The target is a VapC family toxin of a type II toxin-antitoxin system from Bacteroidales, or possibly one domain of it.

Target sequence: MNGVLLDTCTCIELFRSNRNILNKLNNISRHLCYVSEIVVAELYIGAERSTRRDREIDRINSFISKINILPISNSIRRFAKEKARLQKAGMPIEDFDLLIGVSAVENSLTLITDNVKHMARINDIEIENWR

Starting binder sequence: MTVDEIIEKAERIADAKGGFRDGVALALEAKEALKDDEDAVDDINDRPVYVWLVVNNAGGATPEEIREARAKAFLEIFRKIQRRRAQ

Folding the sequences together gives this model.
Amino acid sequence: MNGVLLDTCTCIELFRSNRNILNKLNNISRHLCYVSEIVVAELYIGAERSTRRDREIDRINSFISKINILPISNSIRRFAKEKARLQKAGMPIEDFDLLIGVSAVENSLTLITDNVKHMARINDIEIENWR
Amino acid sequence: MTVDEIIEKAERIADAKGGFRDGVALALEAKEALKDDEDAVDDINDRPVYVWLVVNNAGGATPEEIREARAKAFLEIFRKIQRRRAQ
């Protein structure tokens, strides 16, 4: 394993102390843990909608400061190629999900998500569900 | 389960040289026991992630030093909750 890329739902469940996710992370160095810039954006969106906004922002900032954040810029060409292929095949994936998934492929990471069915449509992807 | 009982269980886990999984299991028990206390639930939810990010990943520490720091970190959040509820 070269590392893991956590999707937004996995991060939300981690922040709720999901036992399975925490047990999996116990075997993984934080230096092998990644989130996409898309995931960071989605986590902040959730915090902005929360009645406990400042506490959630502090939690997000503490988390992302200690792991790796992947930019999406290096994955734009792969995103475009996969989006066109999947649309022609009648198997579209929502854009944010597709951007997250192709970032995992681009960086040789295992995507951690409970959206296995849709994400599995991406060429060369490796997926695990830790929920 | 009371906060005092949670602290006693945390102390027993530390004395028995329990691991990260034991701390997480107790945190989940504590979260259920204190589910009506929104601040306690937030405090408890923050602690396992902190332990993984900071304590378990501390560079240069021996496994025993990590185990001791982990036990202390879990115990500290329950004592914080205890103090706040006593006010």

All structures and outcomes here are model predictions, and none has been tested by experiment.

## Step 1: Position 20

What follows from changing the binder's Phe20 to Tyr, in helix 2?

Result: The variant is predicted to bind much worse. Both rings rest against the target's Leu22 and Asn26, although binder Asn45 loses a backbone hydrogen bond to target Ser17. The contacts explain little, but the added hydroxyl may be awkward to accommodate. The starting design is kept.

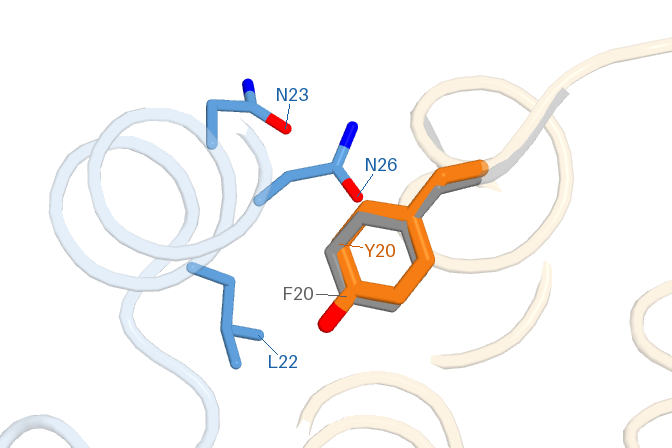
Phe20 to Tyr beside Leu22, Asn23 and Asn26, with the old side chain gray, the new one orange and target residues blue. In every panel, a dashed line is a polar contact in that particular model; the text follows the consensus of the predictions, so the two can differ.

## Step 2: Positions 20, 39 and 45

What about Phe20 to Ile, together with Asp39 to Glu and Asn45 to Leu in helix 3?

Result: The calculation strongly disfavors the set and finds no reliable binding pose. Besides the Phe20 packing, the edits disturb Asp39's salt bridge to target Arg52 and Asn45's hydrogen bonding to target Ser17, which a leucine side chain cannot supply. No single edit can be blamed.

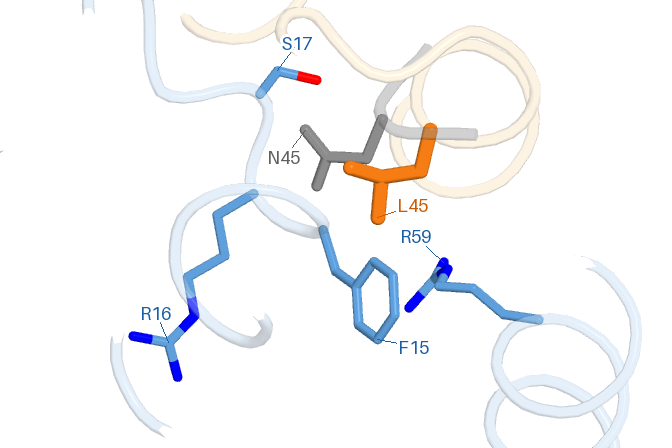
Asn45 to Leu, overlaid on the earlier pose, near target Phe15, Arg16, Ser17 and Arg59.

## Step 3: Position 20

How does Phe20 to Val fare alone?

Result: Predicted binding is greatly reduced, and the binder cannot be placed with confidence. Valine is hydrophobic but probably too short to span the target's Leu22 and Asn26. Given the tyrosine result, this site seems to need a particular shape and surface.

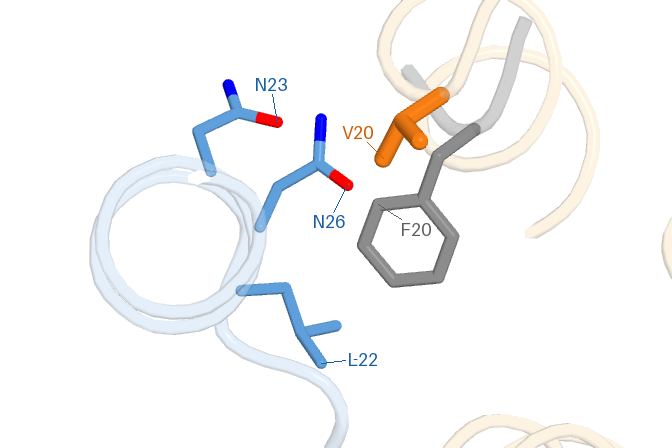
Phe20 to Val, overlaid on the earlier pose, near target Leu22, Asn23 and Asn26.

## Step 4: Position 48

What does Pro48 to Ala do in helix 3?

Result: It is predicted to improve binding, and the variant becomes the best design so far. Proline lay against target Leu22, whereas alanine only grazes Leu22 and Ser17. Binder Trp52 gains contact with target Phe63 but loses a hydrogen bond to the backbone of target Ile28, and binder Asp42 stops packing against target Arg52. Alanine restores a backbone NH and may let the helix settle more comfortably.

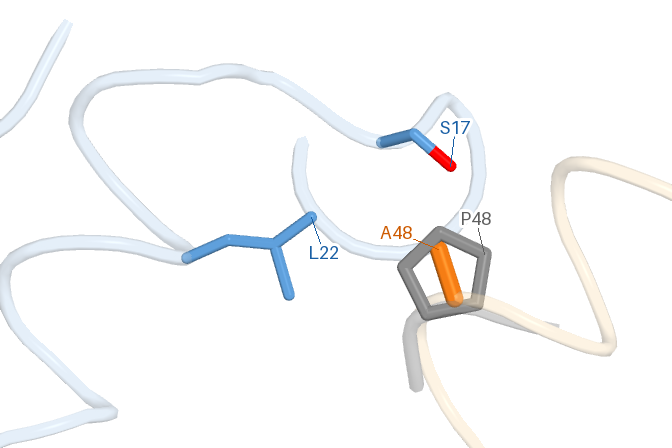
Pro48 to Ala beside target Ser17 and Leu22.

## Step 5: Positions 20, 42 and 43

With Ala48 in place, what comes of Phe20 to Pro, Asp42 to Lys and Asp43 to Thr?

Result: The variant is far inferior by the score, with no dependable pose. Asp42 formed salt bridges with the target's Arg52, Arg55 and Arg59, and Asp43 with Arg55. Lysine would likely be repelled there, and threonine has no charge to offer. Proline also removes the sensitive ring at position 20, so the causes cannot be separated.

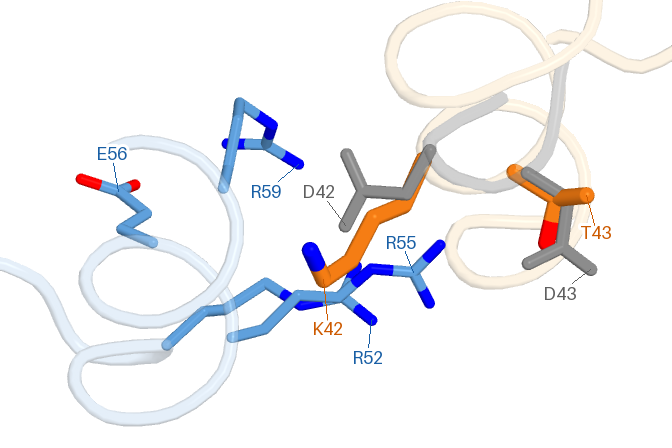
Asp42 to Lys and Asp43 to Thr, overlaid on the earlier pose, near target Arg52, Arg55, Glu56 and Arg59.

## Step 6: Positions 42, 43 and 46

What is the effect of Asp42 to Glu, Asp43 to Asn and Asp46 to His?

Result: This set is predicted to impair binding severely, and no trustworthy pose emerges. All three aspartates paired with target arginines, Asp46 with Arg55 and Arg59. Two negative charges disappear and the third moves onto a longer side chain, which probably leaves this positive patch poorly matched.

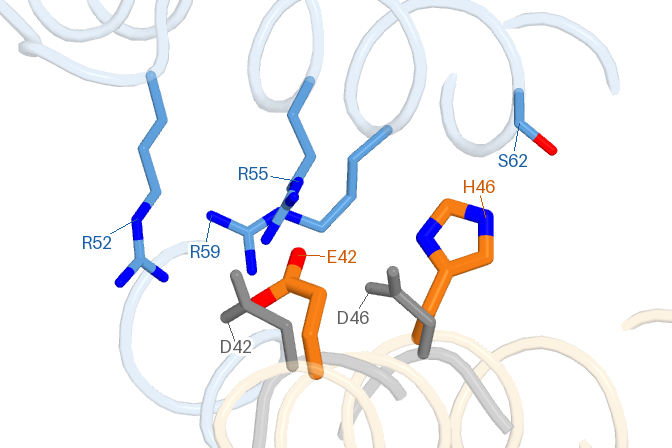
Asp42 to Glu and Asp46 to His near target Arg52, Arg55, Arg59 and Ser62.

## Step 7: Positions 31, 45 and 56

How do Lys31 to Leu, Asn45 to Ala and Asn56 to Asp perform together?

Result: They are heavily disfavored by the calculation, which leaves the binder's placement uncertain. Each original residue made a hydrogen bond to the target: Lys31 to the Arg16 backbone, Asn45 to Ser17, and Asn56 to Asn26. Leucine and alanine side chains cannot make such bonds, and aspartate lacks asparagine's donor group. Their combined loss is a plausible cause.

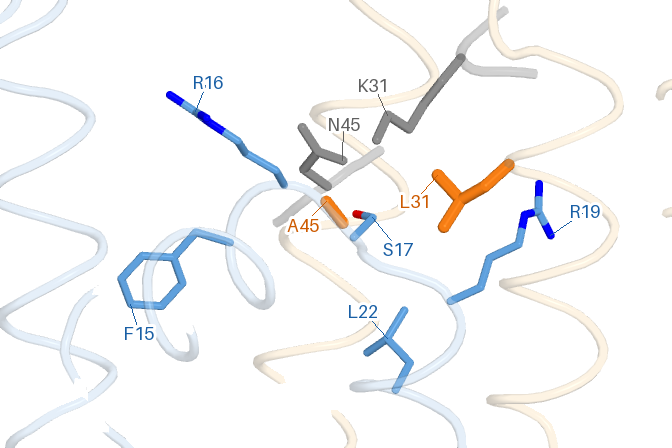
Asn45 to Ala and Lys31 to Leu near target Phe15, Arg16, Ser17, Arg19 and Leu22.

## Step 8: Positions 3, 28 and 77

What happens with Val3 to Ile in helix 1, Leu28 to Gln in helix 2 and Ile77 to Val in helix 4?

Result: Predicted binding is improved, and all three edits enter the best design so far. Leu28 simply lay against target Ser17 and Arg19. Glutamine keeps the Arg19 contact and hydrogen-bonds to the Ser17 backbone. That serine also gains a hydrogen bond from binder Lys31 and packing from binder Asn45. Positions 3 and 77 make no lasting target contact, so Gln28 is the likeliest contributor, though it is not tested alone.

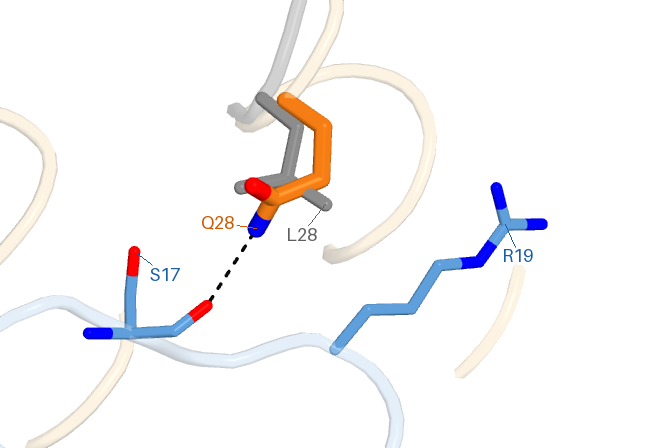
Leu28 to Gln beside target Ser17 and Arg19.

## Step 9: Position 31

What does Lys31 to Gln do in helix 2?

Result: The variant is predicted to bind worse. Glutamine retains the hydrogen bond to target Ser17 but loses the one to the Arg16 backbone. Lysine's longer reach and charged tip probably let it serve both partners.

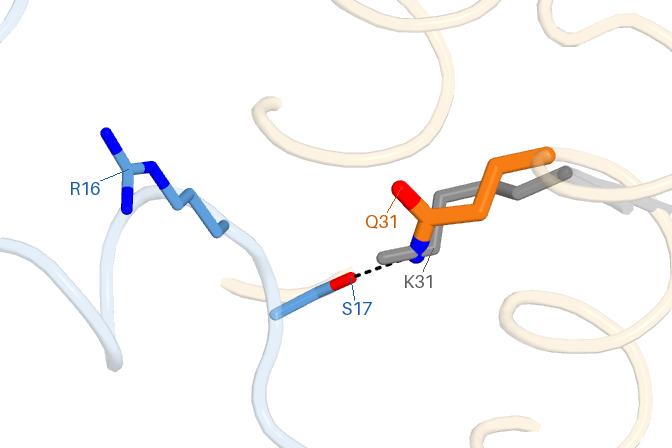
Lys31 to Gln beside target Arg16 and Ser17.

## Step 10: Position 24

How does the design respond to Val24 to Ala in helix 2?

Result: Predicted binding is sharply reduced. Valine nestled against target Arg19 and Leu22, while alanine merely brushes Arg19. Binder Phe20 and Arg21 also lose their target contacts, and small gains at binder Gln28 and Trp52 do not compensate. Bulk here seems to keep this part of the helix seated.

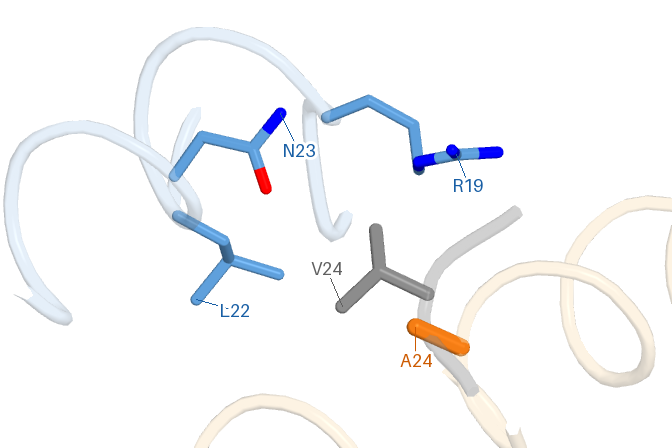
Val24 to Ala beside target Arg19, Leu22 and Asn23.

## Step 11: Position 25

What is the effect of Ala25 to Asp, next along the helix?

Result: Predicted binding is essentially unchanged, and Ala25 stays. Alanine hardly reached target Arg19, whereas aspartate forms a salt bridge with it. The cost of drawing both charges away from water may cancel the attraction.

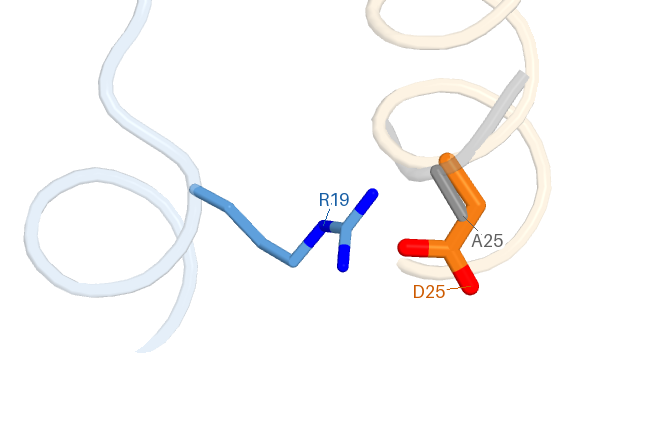
Ala25 to Asp beside target Arg19.

## Step 12: Positions 3, 28 and 77

What follows from Ile3 to Val, Gln28 to Leu and Val77 to Thr?

Result: The set is inferior by the score. Leucine again packs against target Ser17 and Arg19 without the hydrogen bond, and the Ser17 contacts gained by binder Lys31 and Asn45 in step 8 vanish. This supports a role for Gln28, although the other edits, away from the interface, could affect the fold.

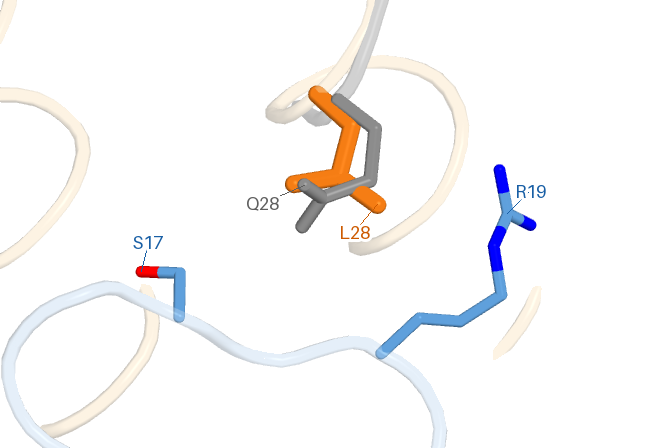
Gln28 to Leu beside target Ser17 and Arg19.

## Step 13: Positions 21, 25 and 28

How do Arg21 to Pro, Ala25 to Asp and Gln28 to Glu fare in helix 2?

Result: The variant is predicted to bind far worse. Asp25 again pairs with target Arg19, but Glu28, lacking an amide donor, drops the bond to the target's Ser17 backbone. Pro21 gives up contact with target Asn23, and binder Phe20 loses its packing, perhaps through helix distortion. Since Asp25 was neutral alone, suspicion falls on the other two edits.

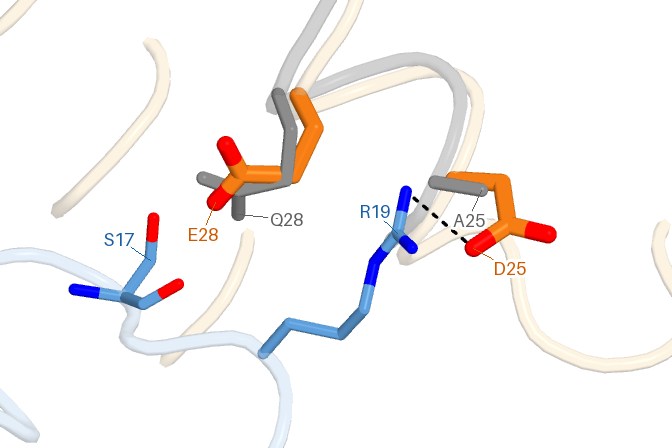
Gln28 to Glu and Ala25 to Asp beside target Ser17 and Arg19.

## Step 14: Position 24

What does Val24 to Leu do?

Result: The calculation rates it about the same, so Val24 remains. Leucine covers the same target residues, Arg19 and Leu22, while binder Trp52 trades target Arg30 and Cys33 for Leu14 and Leu22. Taken with the alanine result, this suggests that valine supplies enough hydrophobic bulk and more adds little.

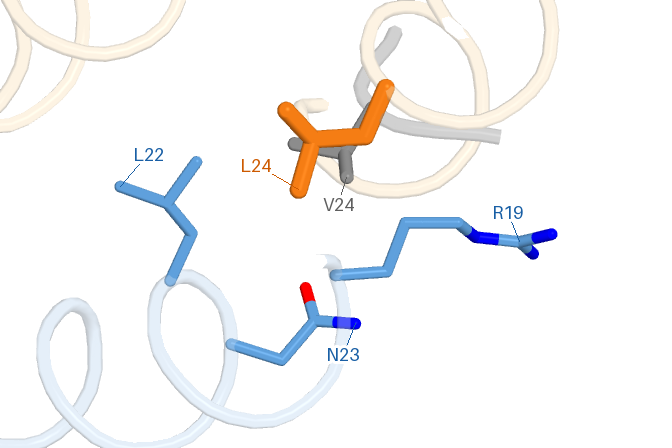
Val24 to Leu beside target Arg19, Leu22 and Asn23.

## Step 15: Position 38

What comes of Glu38 to Gln in helix 3?

Result: Predicted binding stays about level, and the edit is not kept. Glu38 formed a salt bridge with target Arg52 in the starting design, but by now it only skims that residue, as does glutamine. Its charge appears dispensable.

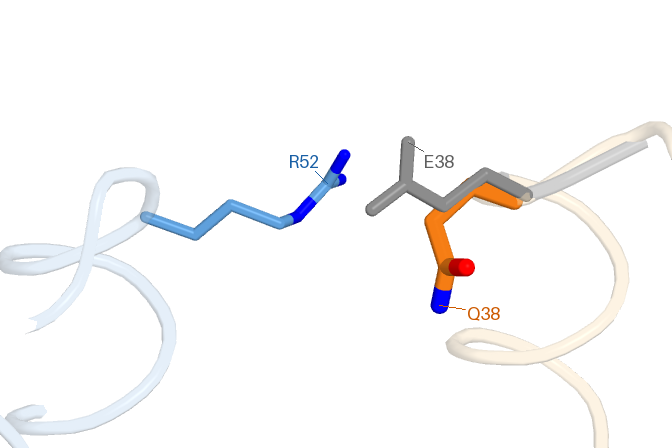
Glu38 to Gln beside target Arg52.

## Step 16: Position 21

How does Arg21 to Gln compare?

Result: It is roughly equal by the score, and Arg21 is retained. Both side chains lean on target Asn23, so this contact apparently needs no positive charge.

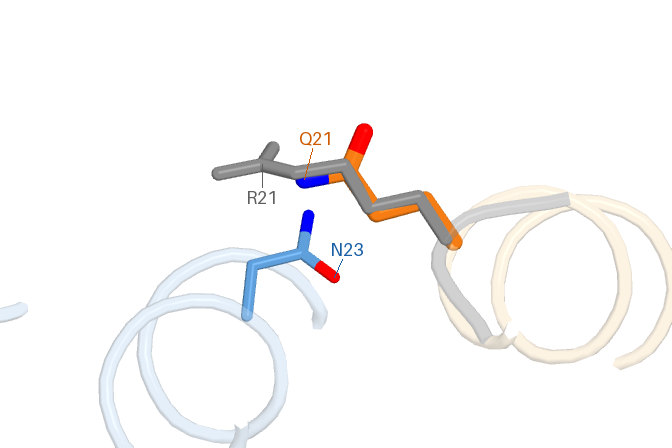
Arg21 to Gln beside target Asn23.

## Step 17: Position 28

What is the effect of Gln28 to Asn?

Result: The edit is predicted to impair binding. Asparagine still bonds to the target's Ser17 backbone and touches Arg19, but binder Lys31 loses its hydrogen bond to Ser17 and binder Asn45 its packing there. Leucine caused the same losses, suggesting that both glutamine's length and its amide help organize this cluster.

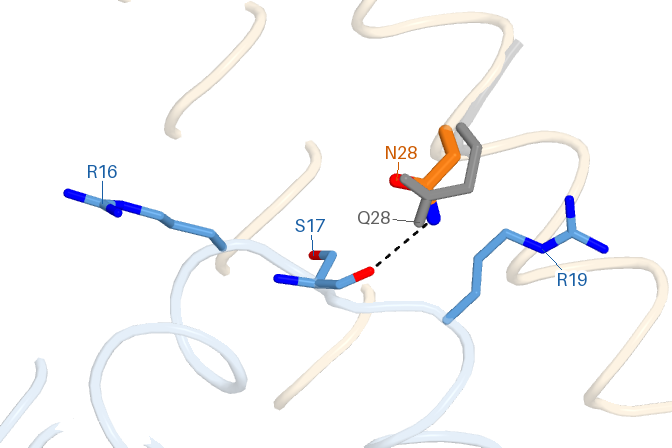
Gln28 to Asn beside target Arg16, Ser17 and Arg19.

## Step 18: Positions 20, 31 and 53

What happens with Phe20 to Leu and Lys31 to Thr, plus Leu53 to Tyr in helix 3?

Result: Predicted binding is greatly reduced. On the target, Leu20 reaches Asn26 but not Leu22, Thr31 loses both hydrogen bonds, and Tyr53 keeps Phe63 and Lys66 but leaves Arg30. Binder Trp52 and Asn56 also lose contacts, while binder Arg70 gains a hydrogen bond to target Asn26. With losses so widespread, the tyrosine's own effect is unknown.

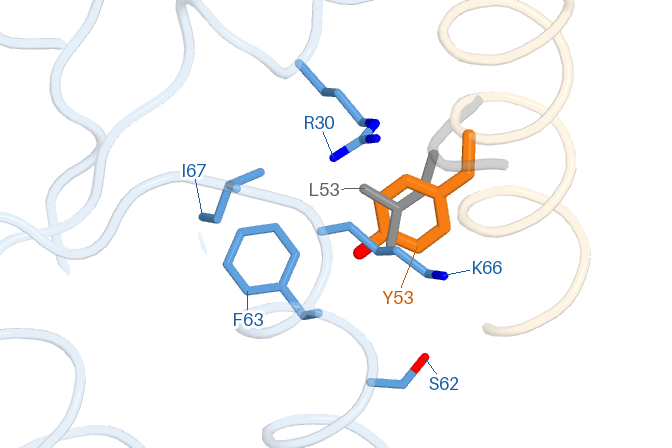
Leu53 to Tyr near target Arg30, Ser62, Phe63, Lys66 and Ile67.

## Step 19: Position 46

How does Asp46 to Gln fare alone?

Result: Predicted binding is practically unchanged, and Asp46 stays. Salt bridges to target Arg55 and Arg59 give way to packing against Arg59. Binder Asp39 takes up Arg55 as binder Asp43 releases it. The acidic patch seems able to rearrange around one missing charge, so step 6 probably reflects more than the loss of Asp46.

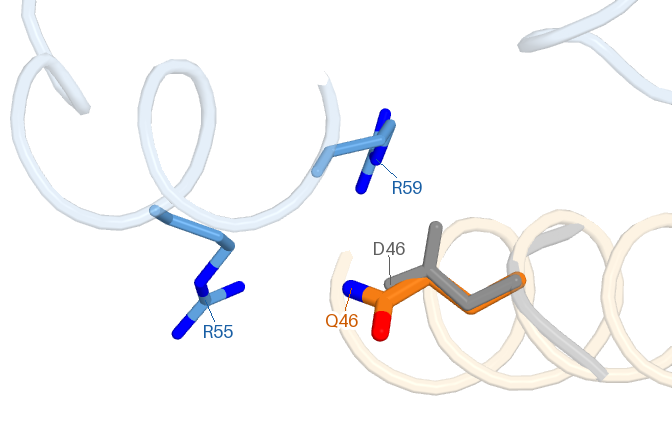
Asp46 to Gln beside target Arg55 and Arg59.

## What the predictions favor

The best design overall comes from step 8 and carries Val3 to Ile, Leu28 to Gln, Pro48 to Ala and Ile77 to Val. It is predicted to bind better than the start, with a confidently modelled interface.

Final binder sequence: MTIDEIIEKAERIADAKGGFRDGVALAQEAKEALKDDEDAVDDINDRAVYVWLVVNNAGGATPEEIREARAKAFLEVFRKIQRRRAQ

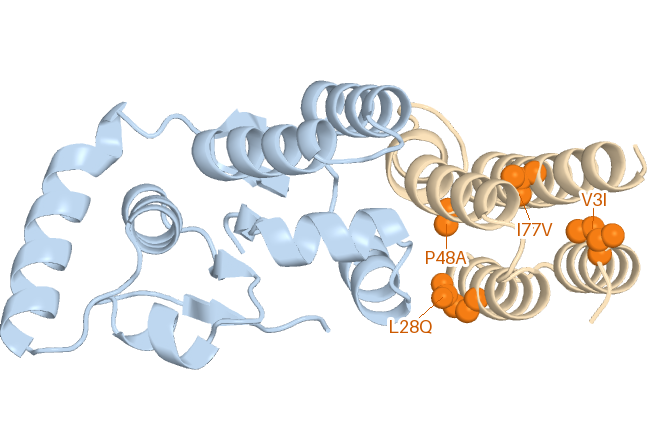
The final complex, with the target pale blue, the binder pale orange and the changed side chains as orange spheres.

On binder helix 2, the predictions favor phenylalanine at 20 and valine or leucine at 24, both against target Leu22. Around target Ser17, they favor the long hydrogen-bond donors Gln28 and Lys31, joined by Asn45, which was never changed alone.

On helix 3, they favor alanine over proline at 48 and an acidic patch, formed by Asp39, Asp42, Asp43 and Asp46, facing target Arg52, Arg55 and Arg59. Hydrophobic Val49, Trp52, Leu53 and Val54 and polar Asn56 and Asn57 complete the modelled interface, although their individual contributions are untested.

Binder positions 21, 25, 38 and 46 each tolerate a polar substitution without predicted gain. The calculations argue against replacing Phe20, shrinking Val24, shortening the donors at 28 or 31, and removing several acidic charges at once.